# Reading a minibinder interface on a LuxR-family regulator

The starting design was a 77-residue minibinder set against a LuxR-family two-component transcriptional regulator from Burkholderia. Every structure and every effect on binding described here came from computation rather than experiment.

Target sequence: MHKILLVDDHPIYLIALSTLLQQERIAENVAVAKDGESAWELYKTEQPDLMIVDLNLPTLSGVDFVKRVRVSDSHVRILVFSSARTEVMAGKIRAIGANGYVQKTEDISQMLNAVRATLSGFDCFPSAAGDPLSGSGRIAAALSPREITVLSYLVKGHSNQEIADLLHVSHKTVSTHKAHIFQKTGITNIVDLAEFARENLLFD

Starting design: SSEEDEELKREIEELERMIREFEEKNPDYDIDMRVEKGKLYLELSMNDFKGLFESEEFQKIKELAERIRRRLRRRQQ

Structure prediction before any mutation:
């Protein structure tokens, strides 16, 4: 069982999530803070394994709280919950060092599964589909870092085996990344992929 | 040791294979894996966590990842 700090000023979510974390034996005790200032004090005294942080907090914003923790602690897991869904905010939350960004829903079991994934050692972020950039820019932003790397070699004319050798992975792994690139872009031929990459300034 | 290094290498290669197979069966899920400076990083990109922990394949990925992390921590000593 883990030590969890829940930082949220919404009483319904505080009660529901705390109850479920304890009932499911994920947490022995859940420390609760309703603003960023009390969250900082409890973080220091409780030394949690995971903090679940709402963005909209009185006194100290959730973003500023995460930044403050990350000045000196790169290890504690931080999962950010938000009532609003914005793709721009997910990028910011990743950049400041959070381990995840999840939309609050009325289905608390989905939120509980996000907590389980984070405690299991996965960073958890929404798919980049629907990024507010341009249409092709939105699709380009949906590609993972590994997919962008594979795409760069594809447009340079490297074969699957050459890419596999360059990346020190199997050719089957390259084929999986290619399939995801095709699925996300809707483009299945290399000439069109090269044009897509050029239009989105992905590479030289 | 050389044997420990080979076992770690095999475990990392197996994890990569299991992730690939999981993604083939579950195209809405992306798991990005990297190993840097003796740490295993895993990132899950998805919008729906329902049913994730009921997947036998995901449970196997989770268990192997933890085994790799334990081995990596021991090598840091």
């Amino acid at each position: 069982m883990h030590k969890i700090l829940l930082v949220d000023d919404h009483p319904i979510y505080l009660i529901a999530l705390s109850t479920l974390l304890q009932q499911e034996r994920i947490a022995e005790n859940v420390a609760v803070a309703k603003d960023g200032e009390s969250a900082w004090e409890l973080y220091k005294t409780e030394q949690p394994d995971l903090m679940i942080v709402d963005l909209n907090l009185p006194t100290l914003s959730g973003v500023d709280f995460v930044k403050r923790v990350r000045v000196s602690d790169s290890h504690v897991r931080i999962l950010v919950f938000s009532s609003a869904r914005t793709e721009v905010m997910a990028g910011k939350i990743r950049a400041i060092g959070a381990n995840g960004y999840v939309q609050k829903t009325e289905d608390i079991s989905q939120m509980l599964n996000a907590v389980r994934a984070t405690l299991s050692g996965f960073d958890c972020f929404p798919s980049a589909a629907g990024d507010p950039l341009s249409g092709s820019g939105r699709i380009a932003a949906a590609l993972s870092p590994r997919e962008i790397t594979v795409l760069s070699y594809l447009v340079k004319g490297h074969s699957n085996q050459e890419i596999a050798d360059l990346l020190h992975v199997s050719h089957k792994t390259v084929s999986t990344h290619k399939a995801h690139i095709f699925q996300k872009t809707g483009i299945t031929n290399i000439v069109d992929l090269a044009e897509f990459a050029r239009e989105n300034l992905l590479f030289d | 040791s050389s044997e420990e290094d080979e076992e770690l290498k095999r475990e990392i290669e197996e994890l990569e294979r299991m992730i690939r197979e999981f993604e083939e069966k579950n195209p809405d899920y992306d798991i990005d894996m990297r190993v840097e400076k003796g740490k295993l990083y895993l990132e899950l990109s998805m919008n729906d966590f329902k049913g994730l922990f009921e997947s036998e394949e995901f449970q196997k990925i989770k268990e192997l990842a933890e085994r790799i992390r334990r081995r990596l921590r021991r090598r840091q000593q």

The binder's second strand paired with a target strand, with Leu42, Leu44 and Met46 making backbone hydrogen bonds to target Asp123 and Phe125. Binder Ile31, Leu42, Leu44 and Phe58 surrounded target Phe122. The loop after the binder's second strand laid Phe49 and Phe53 against a target helix, while its first helix reached target Val169, Thr173, Thr176 and His180.

Each step modified the current lead, the best design up to that point. Substitutions always refer to the binder.

## Step 1: Phe49Met + Phe58Ile

Phe49 packed against target Val102, Asn113, Ala114 and Cys124, and Phe58 against target Phe122. Relative to the starting design, the pair was predicted to disfavor complex formation, and it was dropped.

Met49 kept only Asn113, Ile58 had no stable contact, and both backbone bonds to target Phe125 disappeared. One or both rings probably supplied a fit that the replacements could not match.

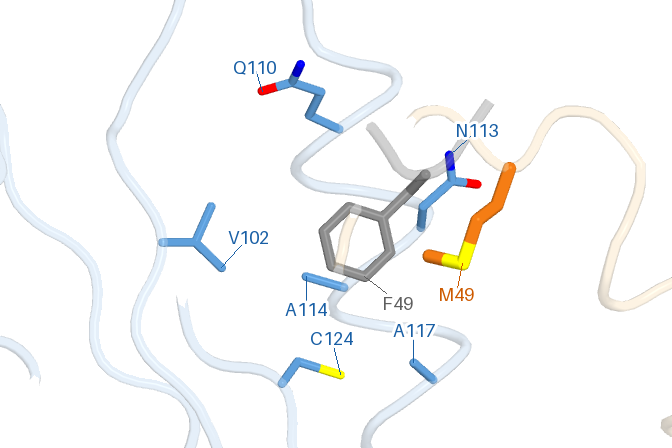
Phe49Met near target Val102, Asn113, Ala114 and Cys124, with the old side chain gray, the new one orange and target residues blue. In every panel, a dashed line is a polar contact in that particular model; a bond that most other predictions lack is treated as absent in the text.

## Step 2: Asp48Asn + Phe49Tyr

Asp48 grazed target Gln110, while Phe49 occupied the patch between the target's helix and strands. The variant was predicted to bind better and became the current lead.

Tyr49 kept every contact of the phenylalanine and added packing on Gln110, which Asn48 still only grazed. Tyrosine plausibly suited a greasy patch with a polar rim, although removing the charge at 48 may also have helped.

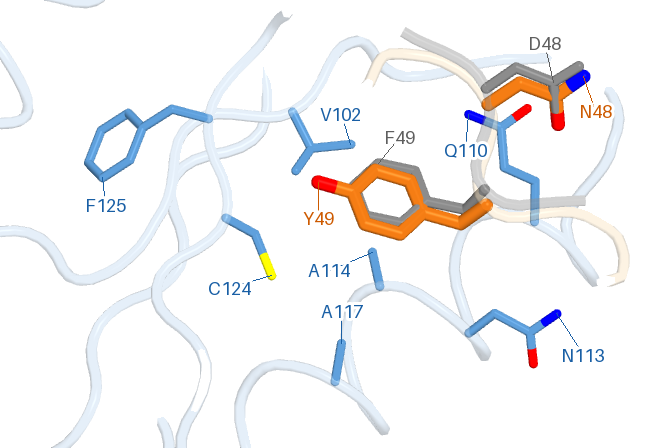
Phe49Tyr and Asp48Asn with target Val102, Gln110, Asn113 and Cys124.

## Step 3: Leu44Met + Phe53Met

Leu44 packed on target Phe122 from within the paired strand, and Phe53 covered target Asn113, Arg116 and Ala117. The model marked this variant as likely looser than the current lead, which stayed.

Both methionines kept the same partners, so the contacts did not explain the loss. Flexible chains may have filled these places less snugly.

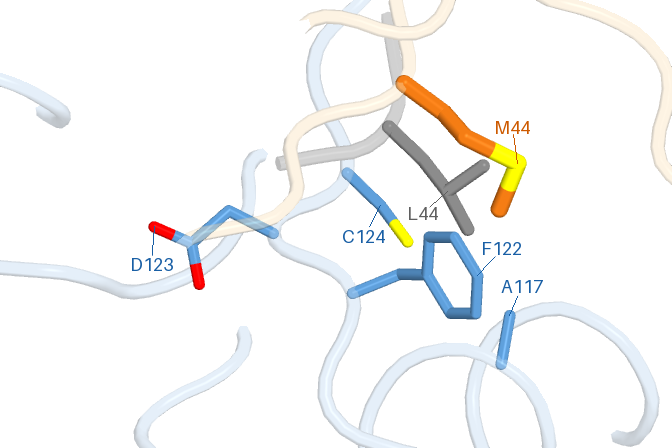
Leu44Met beside target Ala117, Phe122, Asp123 and Cys124.

## Step 4: Asp32Trp + Asn48Arg

Asp32 formed a salt bridge and a hydrogen bond with target Arg146, and Asn48 brushed target Gln110. The prediction flagged a possible affinity loss, and neither substitution was kept.

Trp32 packed on target Arg146 and Leu167 without the polar bonds, and Arg48 gained no firm partner. The indole's bulk or the shift toward positive charge could have been responsible.

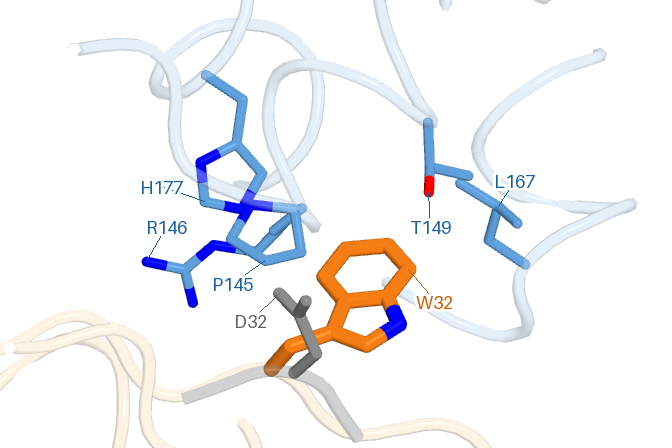
Asp32Trp near target Arg146, Leu167 and His177.

## Step 5: Ser45Tyr + Lys50Asn

Ser45 lightly touched target Phe125, Pro126, Ser127 and Pro145, while Lys50 formed a salt bridge with target Asp107. With these substitutions, recognition of the target was expected to improve, and the variant became the current lead.

Tyr45 packed on target Phe125 and Ser144. Asn50 hydrogen-bonded to target Asp107, Asn113 and the Gln110 backbone. An amide both donates and accepts hydrogen bonds, so this network may have outweighed the lost salt bridge, though the new ring could equally have supplied the gain.

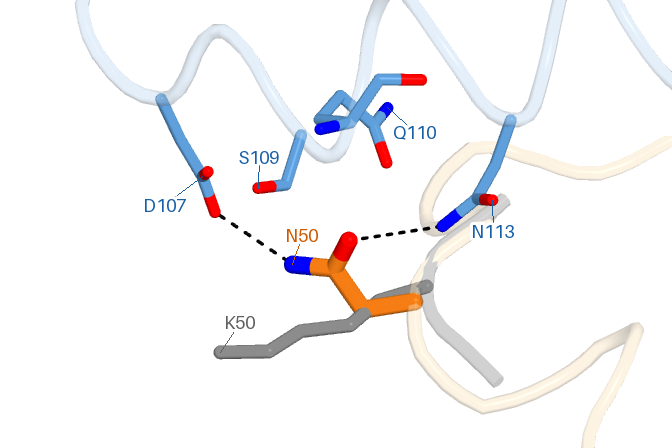
Lys50Asn among target Asp107, Ser109, Gln110 and Asn113.

## Step 6: Arg20Glu + Asp30Glu

Arg20 lay against the like charge of target Lys172. Asp30 bonded to target His180 and Lys184 but sat near negative Glu147. In the model, the pair seemed to leave complex formation unaffected, and the current lead stood.

Glu20 hydrogen-bonded to target Thr173, and Glu30 to target Ser144. Relieved repulsion may have offset the lost bonds, or neither position mattered much.

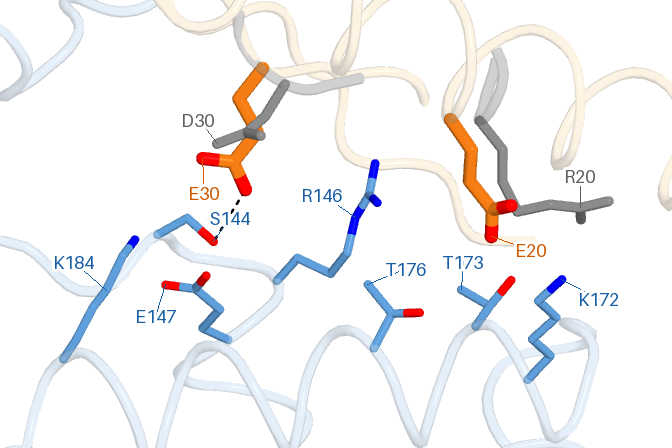
Asp30Glu and Arg20Glu with target Ser144, Glu147, Lys172, Thr173 and Lys184.

## Step 7: Glu16Gln + Arg20Glu

Glu16 hydrogen-bonded to target Ser170, and Arg20 again started beside target Lys172. The variant was predicted to bind about as well as the current lead and was not adopted.

Gln16 only skimmed Ser170, while Glu20 bonded to both Ser170 and target Thr173. The carboxylate had apparently just moved one turn along the binder's helix.

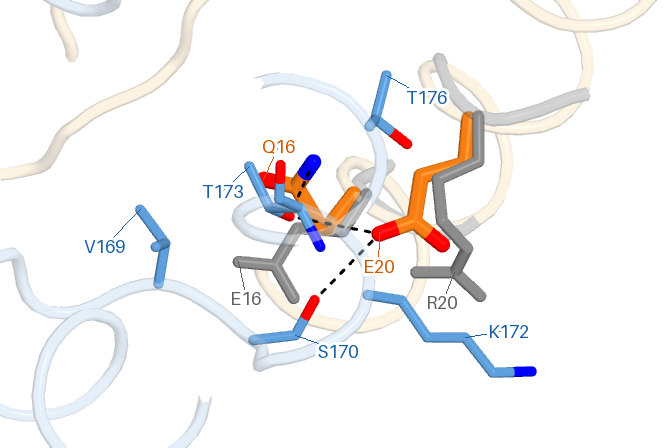
Arg20Glu and Glu16Gln facing target Ser170, Lys172 and Thr173.

## Step 8: Asn47Tyr + Phe53Met

Asn47 hydrogen-bonded to the backbone of target Ser127 and, through its own backbone, to target Gln110. Phe53 lay on the target helix. The computed verdict was a likely looser binder, so the current lead remained.

Tyr47 lost those bonds and made only glancing contacts, and Met53 no longer reached target Asn113. Both variants containing Met53 had fared worse, which suggested a preference for the ring without isolating it.

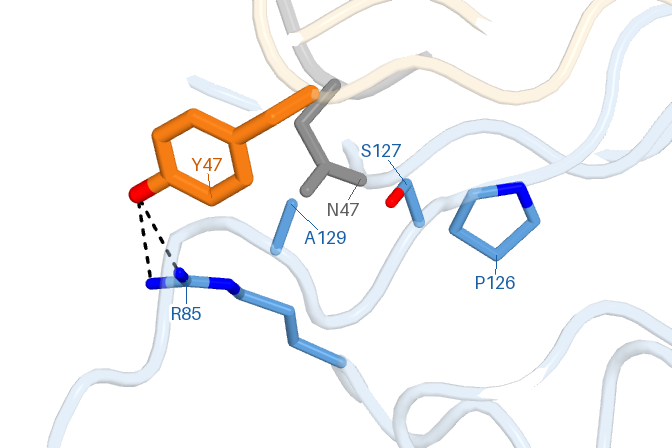
Asn47Tyr near target Arg85, Pro126 and Ser127.

## Step 9: Glu23Asp + Arg34Phe

Glu23 hardly reached target Thr176 and His180, while Arg34 sat near two positive target residues, Arg94 and Arg146. The prediction pointed to a possible lack of effect on affinity, and the pair was set aside.

Asp23 had no lasting contact, and Phe34 packed on Arg146. The like charges had perhaps cost little, as is common where water screens them.

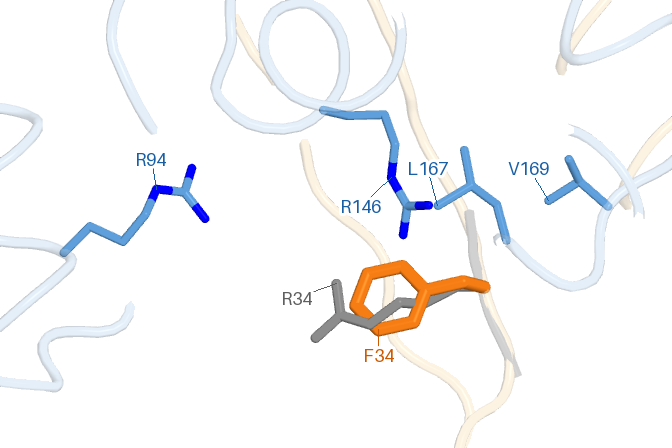
Arg34Phe with target Arg94 and Arg146.

## Step 10: Asp28Gly + Asp30Glu

Asp28 grazed target Ser127, and Asp30 held its bonds to target His180 and Lys184. Recognition was expected to continue essentially unaltered, and the current lead was retained.

Gly28 made a backbone hydrogen bond to Ser127, while Glu30 was left only with its proximity to target Glu147. The salt bridge at 30 again appeared dispensable.

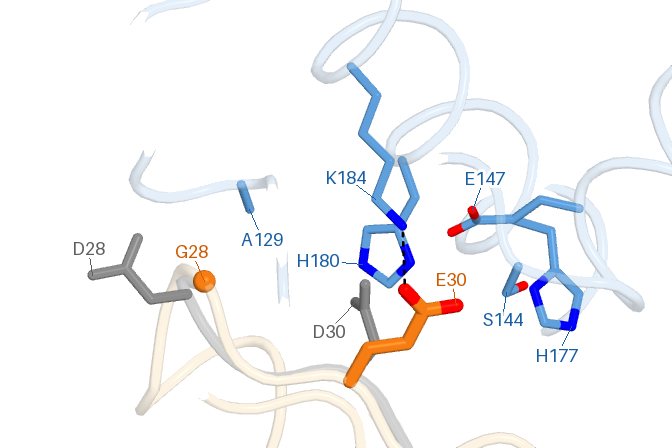
Asp30Glu and Asp28Gly near target Ala129, Glu147, His180 and Lys184.

## Step 11: Arg20Gln + Leu42Asn

Arg20 rested on target Lys172. Leu42 packed on target Phe122 and paired with the backbone of target Asp123. Relative to the current lead, the model disfavored this complex, and the variant was discarded.

Gln20 made only faint contacts, while Asn42 kept both of leucine's partners. Since position 20 had tolerated change, the likelier cause was a polar amide placed in the nonpolar cluster around Phe122.

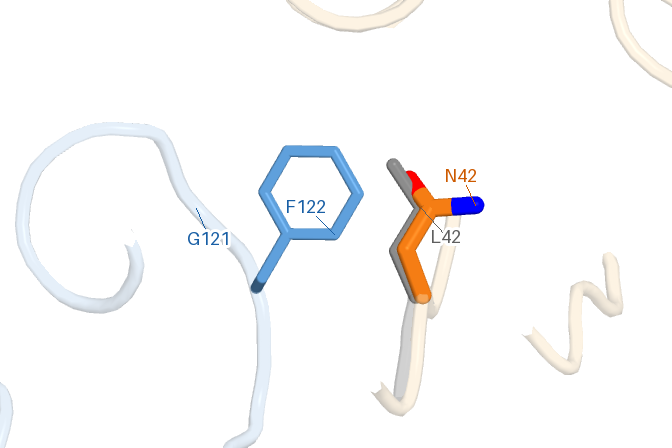
Leu42Asn beside target Gly121 and Phe122.

## Step 12: Arg34Met + Tyr45Phe

Arg34 lay near target Arg94 and Arg146, and Tyr45 packed on target Phe125 and Ser144. The variant was predicted to bind far worse and was not carried forward.

No reliable binding arrangement emerged, so contacts could not explain the result. Position 34 had accepted phenylalanine, which cast some suspicion on the lost hydroxyl at 45. Yet Tyr45 had shown no hydrogen bond to the target, and the cause remained open.

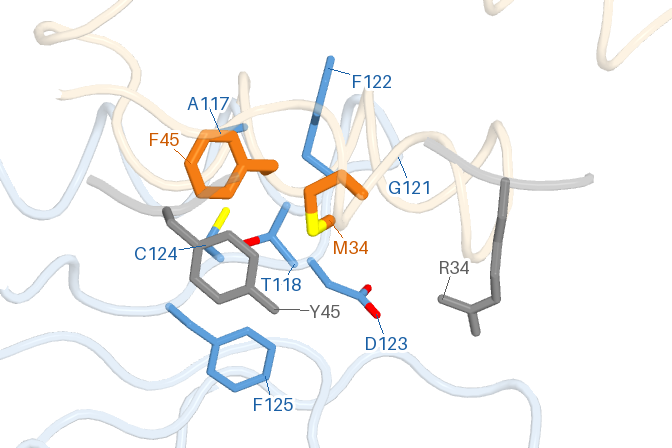
Tyr45Phe and Arg34Met laid onto the earlier design's pose, with target Phe122, Asp123, Cys124 and Phe125.

## Step 13: Glu23His + Asp30Tyr

Glu23 skimmed target Thr176 and His180, and Asp30 bonded to target His180 and Lys184. The model placed this binder roughly on par with the current lead, which was kept.

Neither new side chain held a consistent target contact. Losing these interactions at no apparent cost suggested that this edge contributed little.

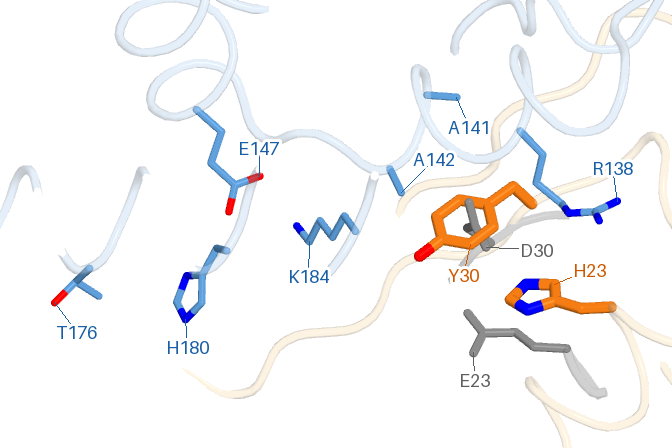
Asp30Tyr and Glu23His with target Glu147, Thr176, His180 and Lys184.

## Step 14: Tyr45Ser + Tyr49Phe

These substitutions restored two starting residues. Tyr45 had packed on target Phe125 and Ser144, and Tyr49 on the patch spanning target Val102, Gln110 and Cys124. A possible affinity loss was predicted, and both tyrosines stayed.

Ser45 only brushed the target, Phe49 lost its packing on Gln110, and binder Asn50 lost its bond to the Gln110 backbone. Because Asn48 and Asn50 were still present, at least one tyrosine appeared to contribute in its own right.

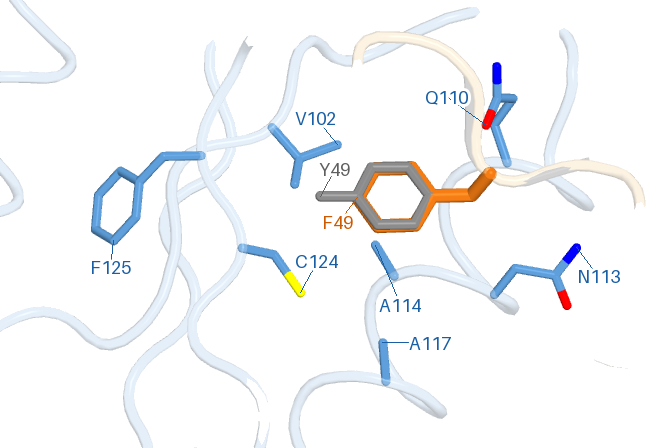
Tyr49Phe amid target Val102, Gln110, Asn113, Ala114 and Cys124.

## Step 15: Leu44Arg + Phe53Ile

Leu44 contacted target Phe122, and Phe53 covered target Asn113, Arg116 and Ala117. Recognition was expected to deteriorate sharply, and the variant was dropped.

The model could not place the binder with confidence. Burying a charge beside Phe122 would plausibly have been costly, and isoleucine may have covered the helix poorly.

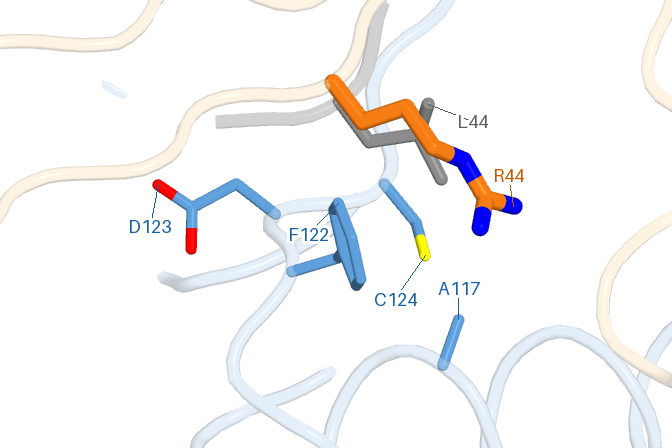
Leu44Arg with target Ala117, Phe122, Asp123 and Cys124.

## Step 16: Asp32Leu + Met46Ala

In the current lead, Asp32 packed on target Arg146 and His177, and Met46 contributed a backbone bond to target Phe125. The pair was predicted to favor complex formation and became the current lead.

Leu32 had no regular target contact, and Ala46 kept the backbone bond. Binder Leu44 gained target Cys124, while binder Phe53 lost target Asn113. The smaller alanine may have let the strands settle together, but the contacts gave no clear explanation.

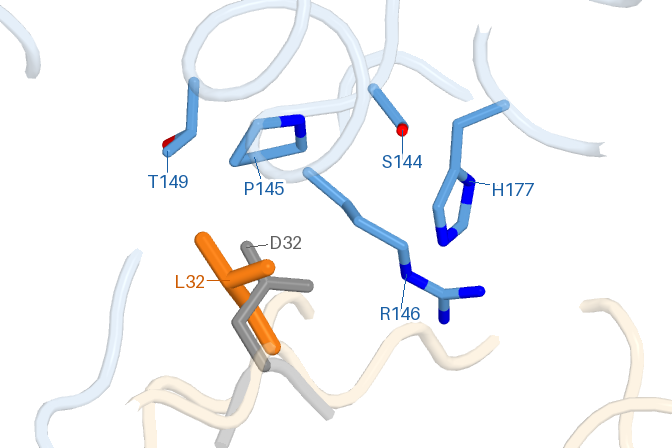
Asp32Leu near target Ser144, Arg146 and His177.

## Step 17: Asp30Phe + Leu44Asn

Asp30 now had no stable target contact, whereas Leu44 packed on target Phe122 and Cys124. The variant was predicted to bind far worse, leaving the current lead in place.

No dependable model of the complex was obtained. Position 30 had earlier tolerated an aromatic ring, so the polar residue at 44 was the likelier cause, echoing the result with arginine.

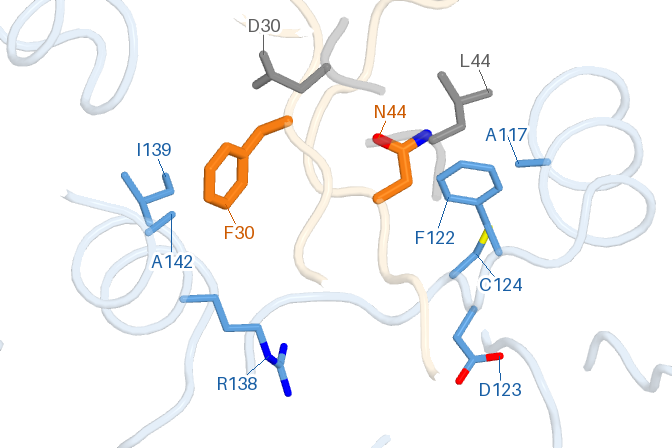
Leu44Asn and Asp30Phe with target Phe122, Cys124, Arg138 and Ile139.

## The final design and what the target wants

The best design came from step 16 and carried Asp32Leu + Ser45Tyr + Met46Ala + Asp48Asn + Phe49Tyr + Lys50Asn. It was predicted to bind far better than the starting design, with a confidently modelled interface.

Final design: SSEEDEELKREIEELERMIREFEEKNPDYDILMRVEKGKLYLELYANNYNGLFESEEFQKIKELAERIRRRLRRRQQ

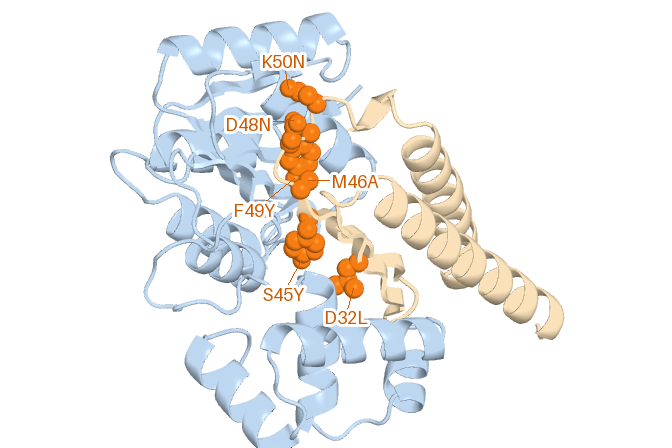
The whole final complex, with the target pale blue, the binder pale orange and side chains that differ from the start as orange spheres.

Substitutions always came in pairs, so the preferences at single positions remained inferences. The predictions favored a binder strand paired with target Asp123 and Phe125, with leucines at 42 and 44 joining binder Ile31, Phe58 and Ile61 around target Phe122. Along that strand, they favored tyrosine at 45 against target Phe125 and accommodated a small alanine at 46.

In the binder's adjoining loop, they favored tyrosine at 49 on target Val102, Asn113, Ala114 and Cys124, and phenylalanine at 53 over target Arg116 and Ala117. Asparagines suited the polar rim, at 47 for target Ser127 and at 50 for target Asp107, Ser109, Gln110 and Asn113.

Changes at binder positions 16, 20, 23, 28 and 30 seemed to offer little. The predictions argued against replacing the rings at 49, 53 and 58 with aliphatic chains, and most clearly against polar or charged side chains beside target Phe122, especially at binder position 44.